# Side-chain requirements of a nanobody against a Crp-type HTH domain protein

The target is an HTH crp-type domain-containing protein from Lactobacillaceae.

Target sequence: MHSALQQIGLFLLYCAHEHIPITREKITYEVDTSYRNINRVLKKLADINVIQINRSIIKITDFQTLQQIVETED

Starting nanobody sequence: QWQLVESGGGLVQAGGSLRLSCTASGFDVSRKIMGWYRQTAGNEREWVAFINSKGFTNYADSVKGRFTISRDNAKNTVYLQMNSLKPEDTAVYYCATIRPALSDDGSWGQGTPVTVSS

Residues are numbered sequentially along each chain, without an antibody numbering scheme. The site centers on a hydrophobic patch formed by target L5, I48, V50 and I69. Around it lie the basic R40 and K44, the loop residues N49 and E73, and a polar helical face carrying Q64, T65 and Q68.

Structures and outcomes alike are computed, with nothing measured in a laboratory. Each mutant is made from and compared with the template, the best design so far.

## CDR3 and the hydrophobic patch

The change R99V, in CDR3, is predicted to be strongly helpful. The arginine rests against target I69 and hydrogen-bonds to its backbone. Valine gives up that bond but stays on I69 and also meets target T72, suggesting that a compact nonpolar group suits this spot better than a long, flexible cation. The mutant becomes the template.

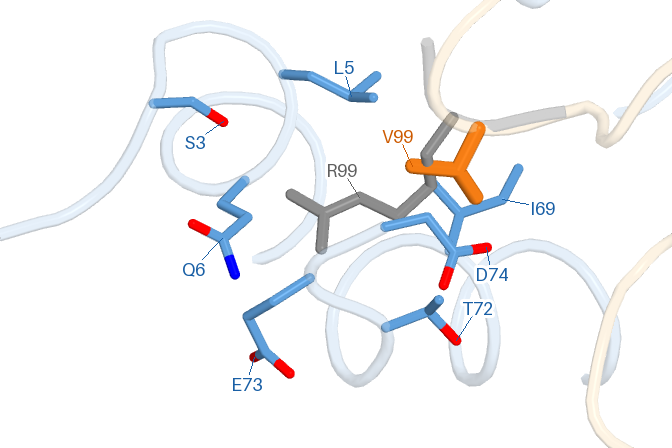
R99V with target L5, I69, T72 and E73, showing the old side chain in gray, the new one in orange and target residues in blue. Only one of the repeated predictions is pictured each time, with dashes for its possible hydrogen bonds; some don't hold up in repeat predictions, and the text doesn't count them.

Further along CDR3, L102V is computed to be highly unfavorable. Leucine spans target L5, K44, I48 and I69, whereas valine reaches only L5 and K44. A new backbone hydrogen bond between binder S103 and target R40 does not compensate, probably because the shorter side chain leaves the isoleucines poorly covered.

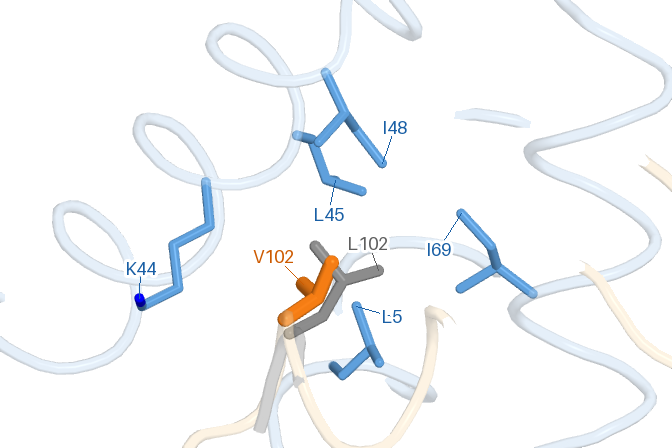
L102V among target L5, K44, L45, I48 and I69.

## The CDR1 periphery

D28T, in CDR1, is predicted to be harmless. Neither aspartate nor threonine makes a lasting contact with the target, which plausibly explains the indifference to charge here. The template keeps D28.

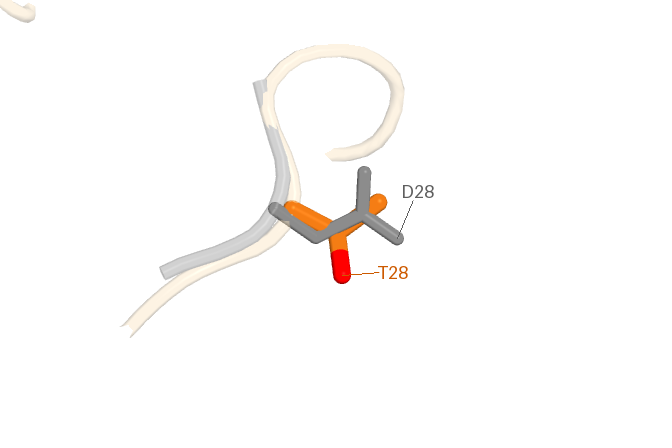
D28T, with no target residue near enough to be drawn.

## CDR2 and the polar helical face

The CDR2 change N52W is predicted to be very harmful. In the template, asparagine hydrogen-bonds to target Q64 and T65 and lies against Q68. With tryptophan, the nanobody cannot be placed reliably on the target. The indole is probably too large for this position and unable to reproduce the amide's bonds.

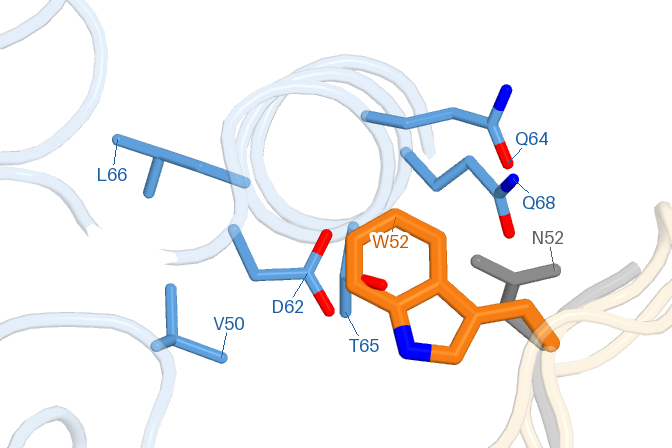
N52W superimposed on the template's pose, near target D62, Q64, T65 and Q68.

Nearby, K54N is computed to be favorable. Lysine simply leans on target Q64, while asparagine keeps that contact and adds a hydrogen bond to the same residue. A short amide, able to both donate and accept, appears to be a better partner for the glutamine. K54N joins R99V in the template.

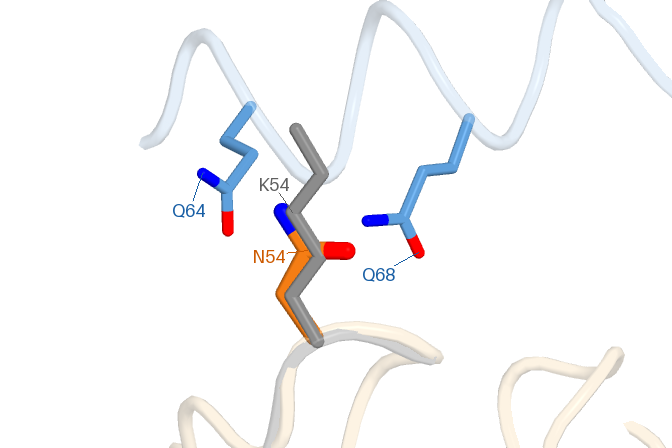
K54N beside target Q64 and Q68.

## CDR3 and CDR1 around the patch

At the base of CDR3, I98E is computed to be strongly unfavorable. The isoleucine only grazes target I48, yet the glutamate mutant has no dependable binding orientation. So slight a contact hardly explains the loss. A charge may be costly next to the hydrophobic patch, or isoleucine may support the shape of the loop.

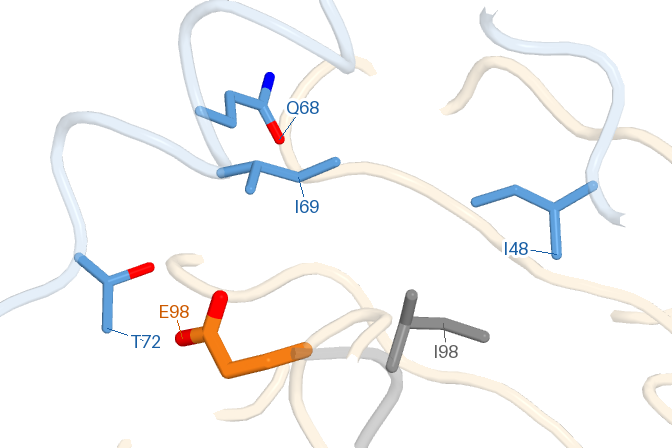
I98E with target I48, Q68, I69 and T72.

I33N, in CDR1, is predicted to be severely harmful. Isoleucine sits against target Q68 and I69, and with asparagine the arrangement of the complex becomes uncertain. The side chains are broadly similar in size, so the likely problem is a polar amide where nonpolar surface is needed.

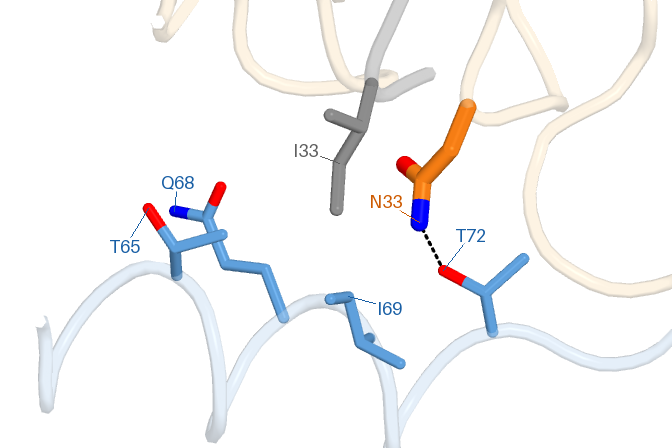
I33N near target T65, Q68, I69 and T72.

The CDR3 mutant D104W is computed to be unfavorable. Aspartate forms salt bridges with target R40 and K44. Tryptophan still touches these residues, but contact with a neutral ring seems a poor substitute for charge pairing. The template remains K54N/R99V.

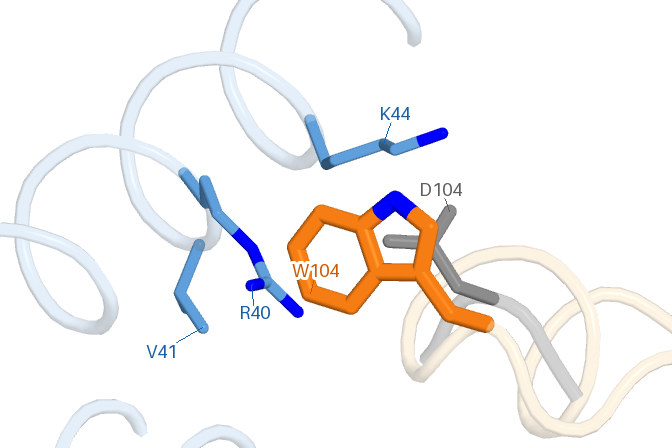
D104W facing target R40, V41 and K44.

## CDR2 beside target Q68

S53F is predicted to be harmless, bringing no clear gain. Serine hydrogen-bonds to target Q68 through its side chain as well as its backbone. Phenylalanine retains the backbone bond and trades the hydroxyl's bond for packing against Q68, apparently an even exchange. It is not carried forward.

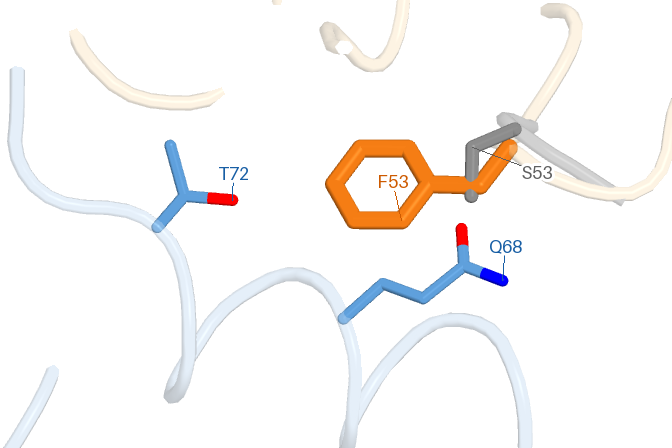
S53F with target Q68 and T72.

At the same position, S53L is predicted to be helpful. Leucine likewise keeps the backbone bond and replaces serine's side-chain bond with packing on target Q68. The contacts do not explain why it outperforms phenylalanine, although a smaller aliphatic group may fit the glutamine more easily. The template is now S53L/K54N/R99V.

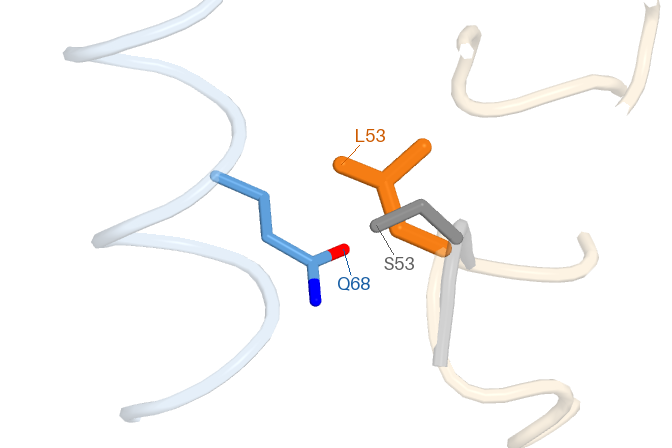
S53L next to target Q68.

The adjacent change N52H is computed to be highly unfavorable. Asparagine's hydrogen bonds to target Q64 and T65 give way to a complex with no well-defined geometry. Histidine is polar and smaller than tryptophan but also fares badly, which suggests that the position depends on the particular size and bonding pattern of asparagine.

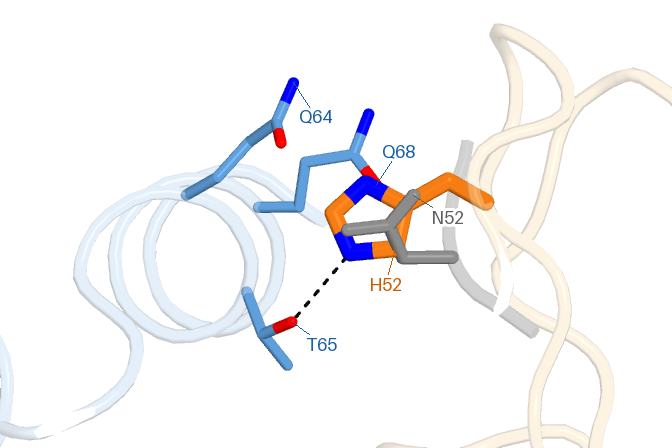
N52H with target Q64, T65 and Q68.

## The aliphatic positions of CDR1 and CDR3

I33D is predicted to be very harmful. Where isoleucine covers target Q68 and I69, aspartate leaves the nanobody without a trustworthy placement. As with asparagine, burying a polar group here probably costs its hydration and offers little in return.

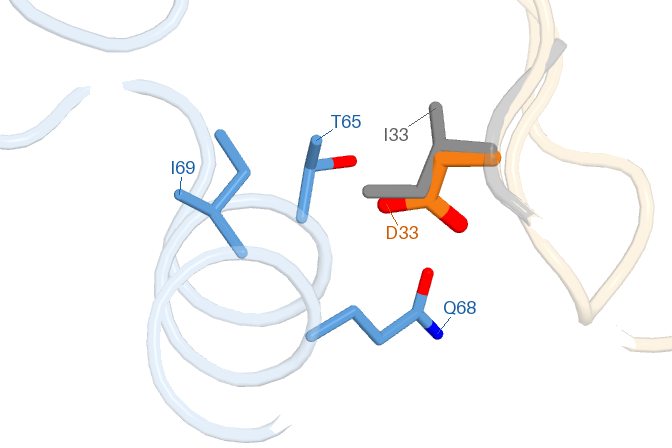
I33D overlaid on the template's pose, with target T65, Q68 and I69.

The mutant I98V is computed to be neutral. Valine, like isoleucine, just brushes target I48. Set beside the glutamate result, this implies that nonpolar character matters more here than the extra carbon of isoleucine. I98 stays in the template.

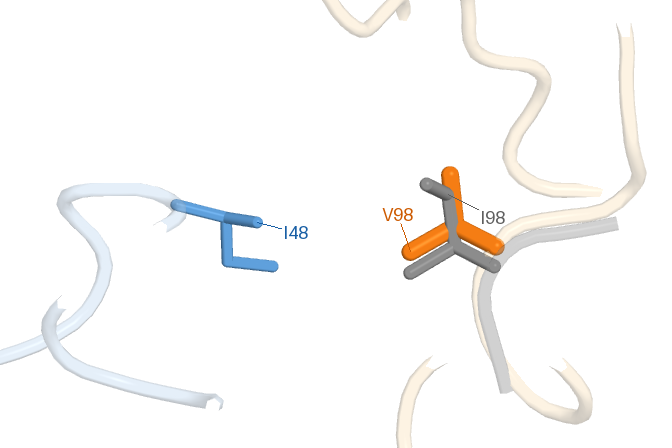
I98V beside target I48.

L102F is predicted to be harmful. Phenylalanine preserves leucine's contacts with target L5, K44 and I48, and adds L45 and a backbone hydrogen bond to R40, but loses I69. Elsewhere, binder N58 no longer packs against target N49, binder V99 leaves target T72, and binder D104 loses its salt bridge to target R40. The ring seems to shift the wider interface. Of the residues tried, only leucine engages I48 and I69 together.

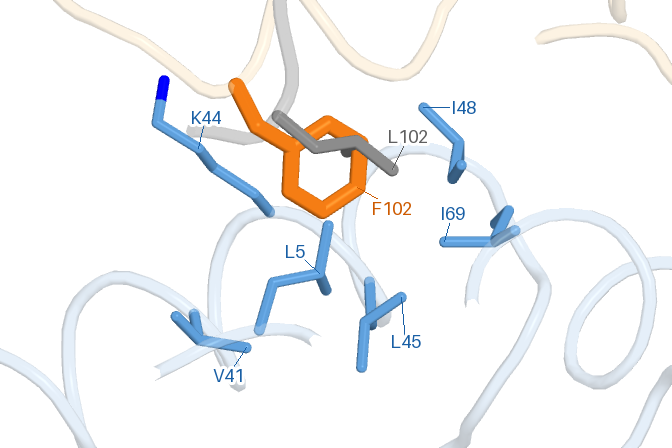
L102F among target L5, V41, K44, L45, I48 and I69.

In CDR1, I33T is computed to be unfavorable. Threonine loses isoleucine's contact with target I69 and scarcely reaches Q68. The penalty is milder than with asparagine or aspartate, perhaps because threonine retains a branched shape and a methyl group. The template keeps I33.

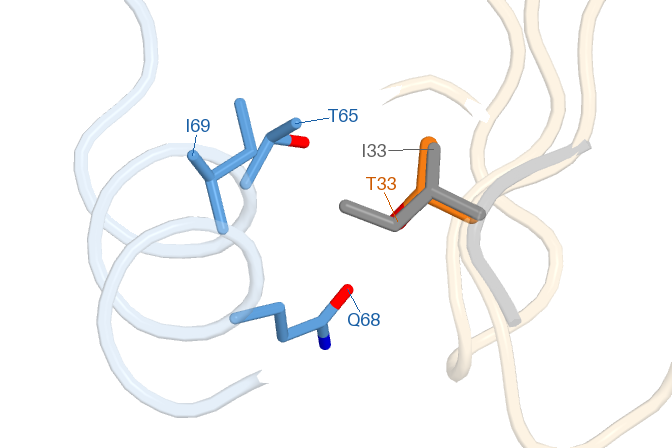
I33T near target T65, Q68 and I69.

## CDR2 beside target Q64

N54D is predicted to be harmless. In the current template, asparagine hydrogen-bonds to target Q64 and Q68 and rests on Q64. Aspartate keeps only the bond to Q68, and binder N52 also loses its bond to Q64. The contacts do not show why these losses are tolerated, though a charged acceptor may make the remaining bond more effective. N54 is retained.

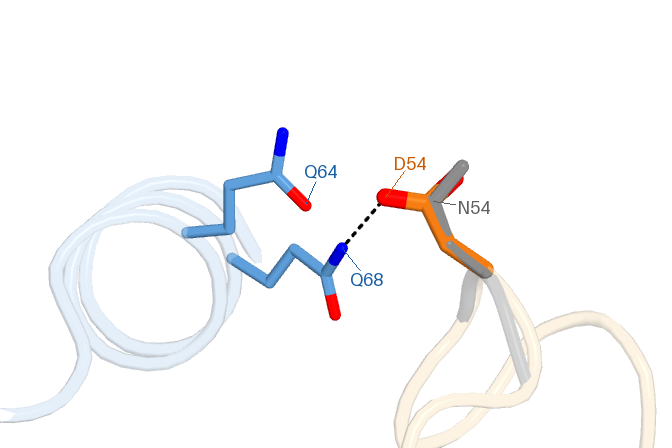
N54D with target Q64 and Q68.

## The interface as a whole

The best design is S53L/K54N/R99V, which is computed to be far more favorable than the starting nanobody and has a confidently predicted interface.

Final sequence: QWQLVESGGGLVQAGGSLRLSCTASGFDVSRKIMGWYRQTAGNEREWVAFINLNGFTNYADSVKGRFTISRDNAKNTVYLQMNSLKPEDTAVYYCATIVPALSDDGSWGQGTPVTVSS

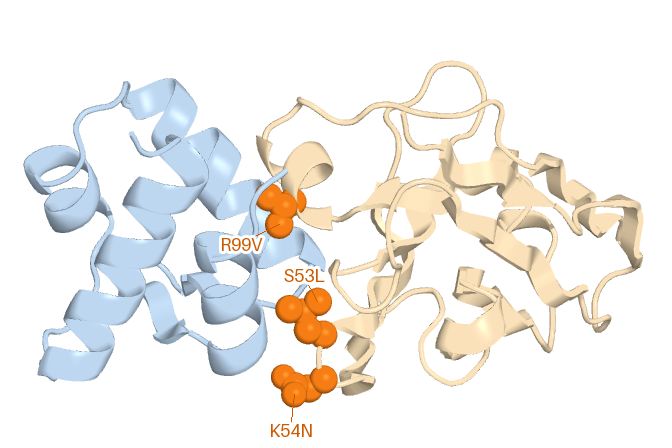
The final complex, with the target in pale blue, the binder in pale orange and the S53L/K54N/R99V side chains as orange spheres.

The predictions favor a binder that covers the hydrophobic patch with closely fitting aliphatic side chains. These are leucine at binder position 102, spanning target L5, K44, I48 and I69; isoleucine at 33, against Q68 and I69; and valine at 99, against I69 and T72. Position 98 accepts isoleucine or valine.

On the polar helical face, they favor asparagine at binder position 52 for bonding to target Q64 and T65, leucine at 53 against Q68, and asparagine or aspartate at 54. Aspartate at 104 complements target R40 and K44. Binder W47, F50, F56, N58 and Y59 also contact the target in the model, but their contributions are untested.

The changes to avoid, by the same predictions, are polar residues at binder position 33, bulky rings at 52, a negative charge at 98, a shorter or aromatic side chain at 102, and an aromatic replacement for the acid at 104.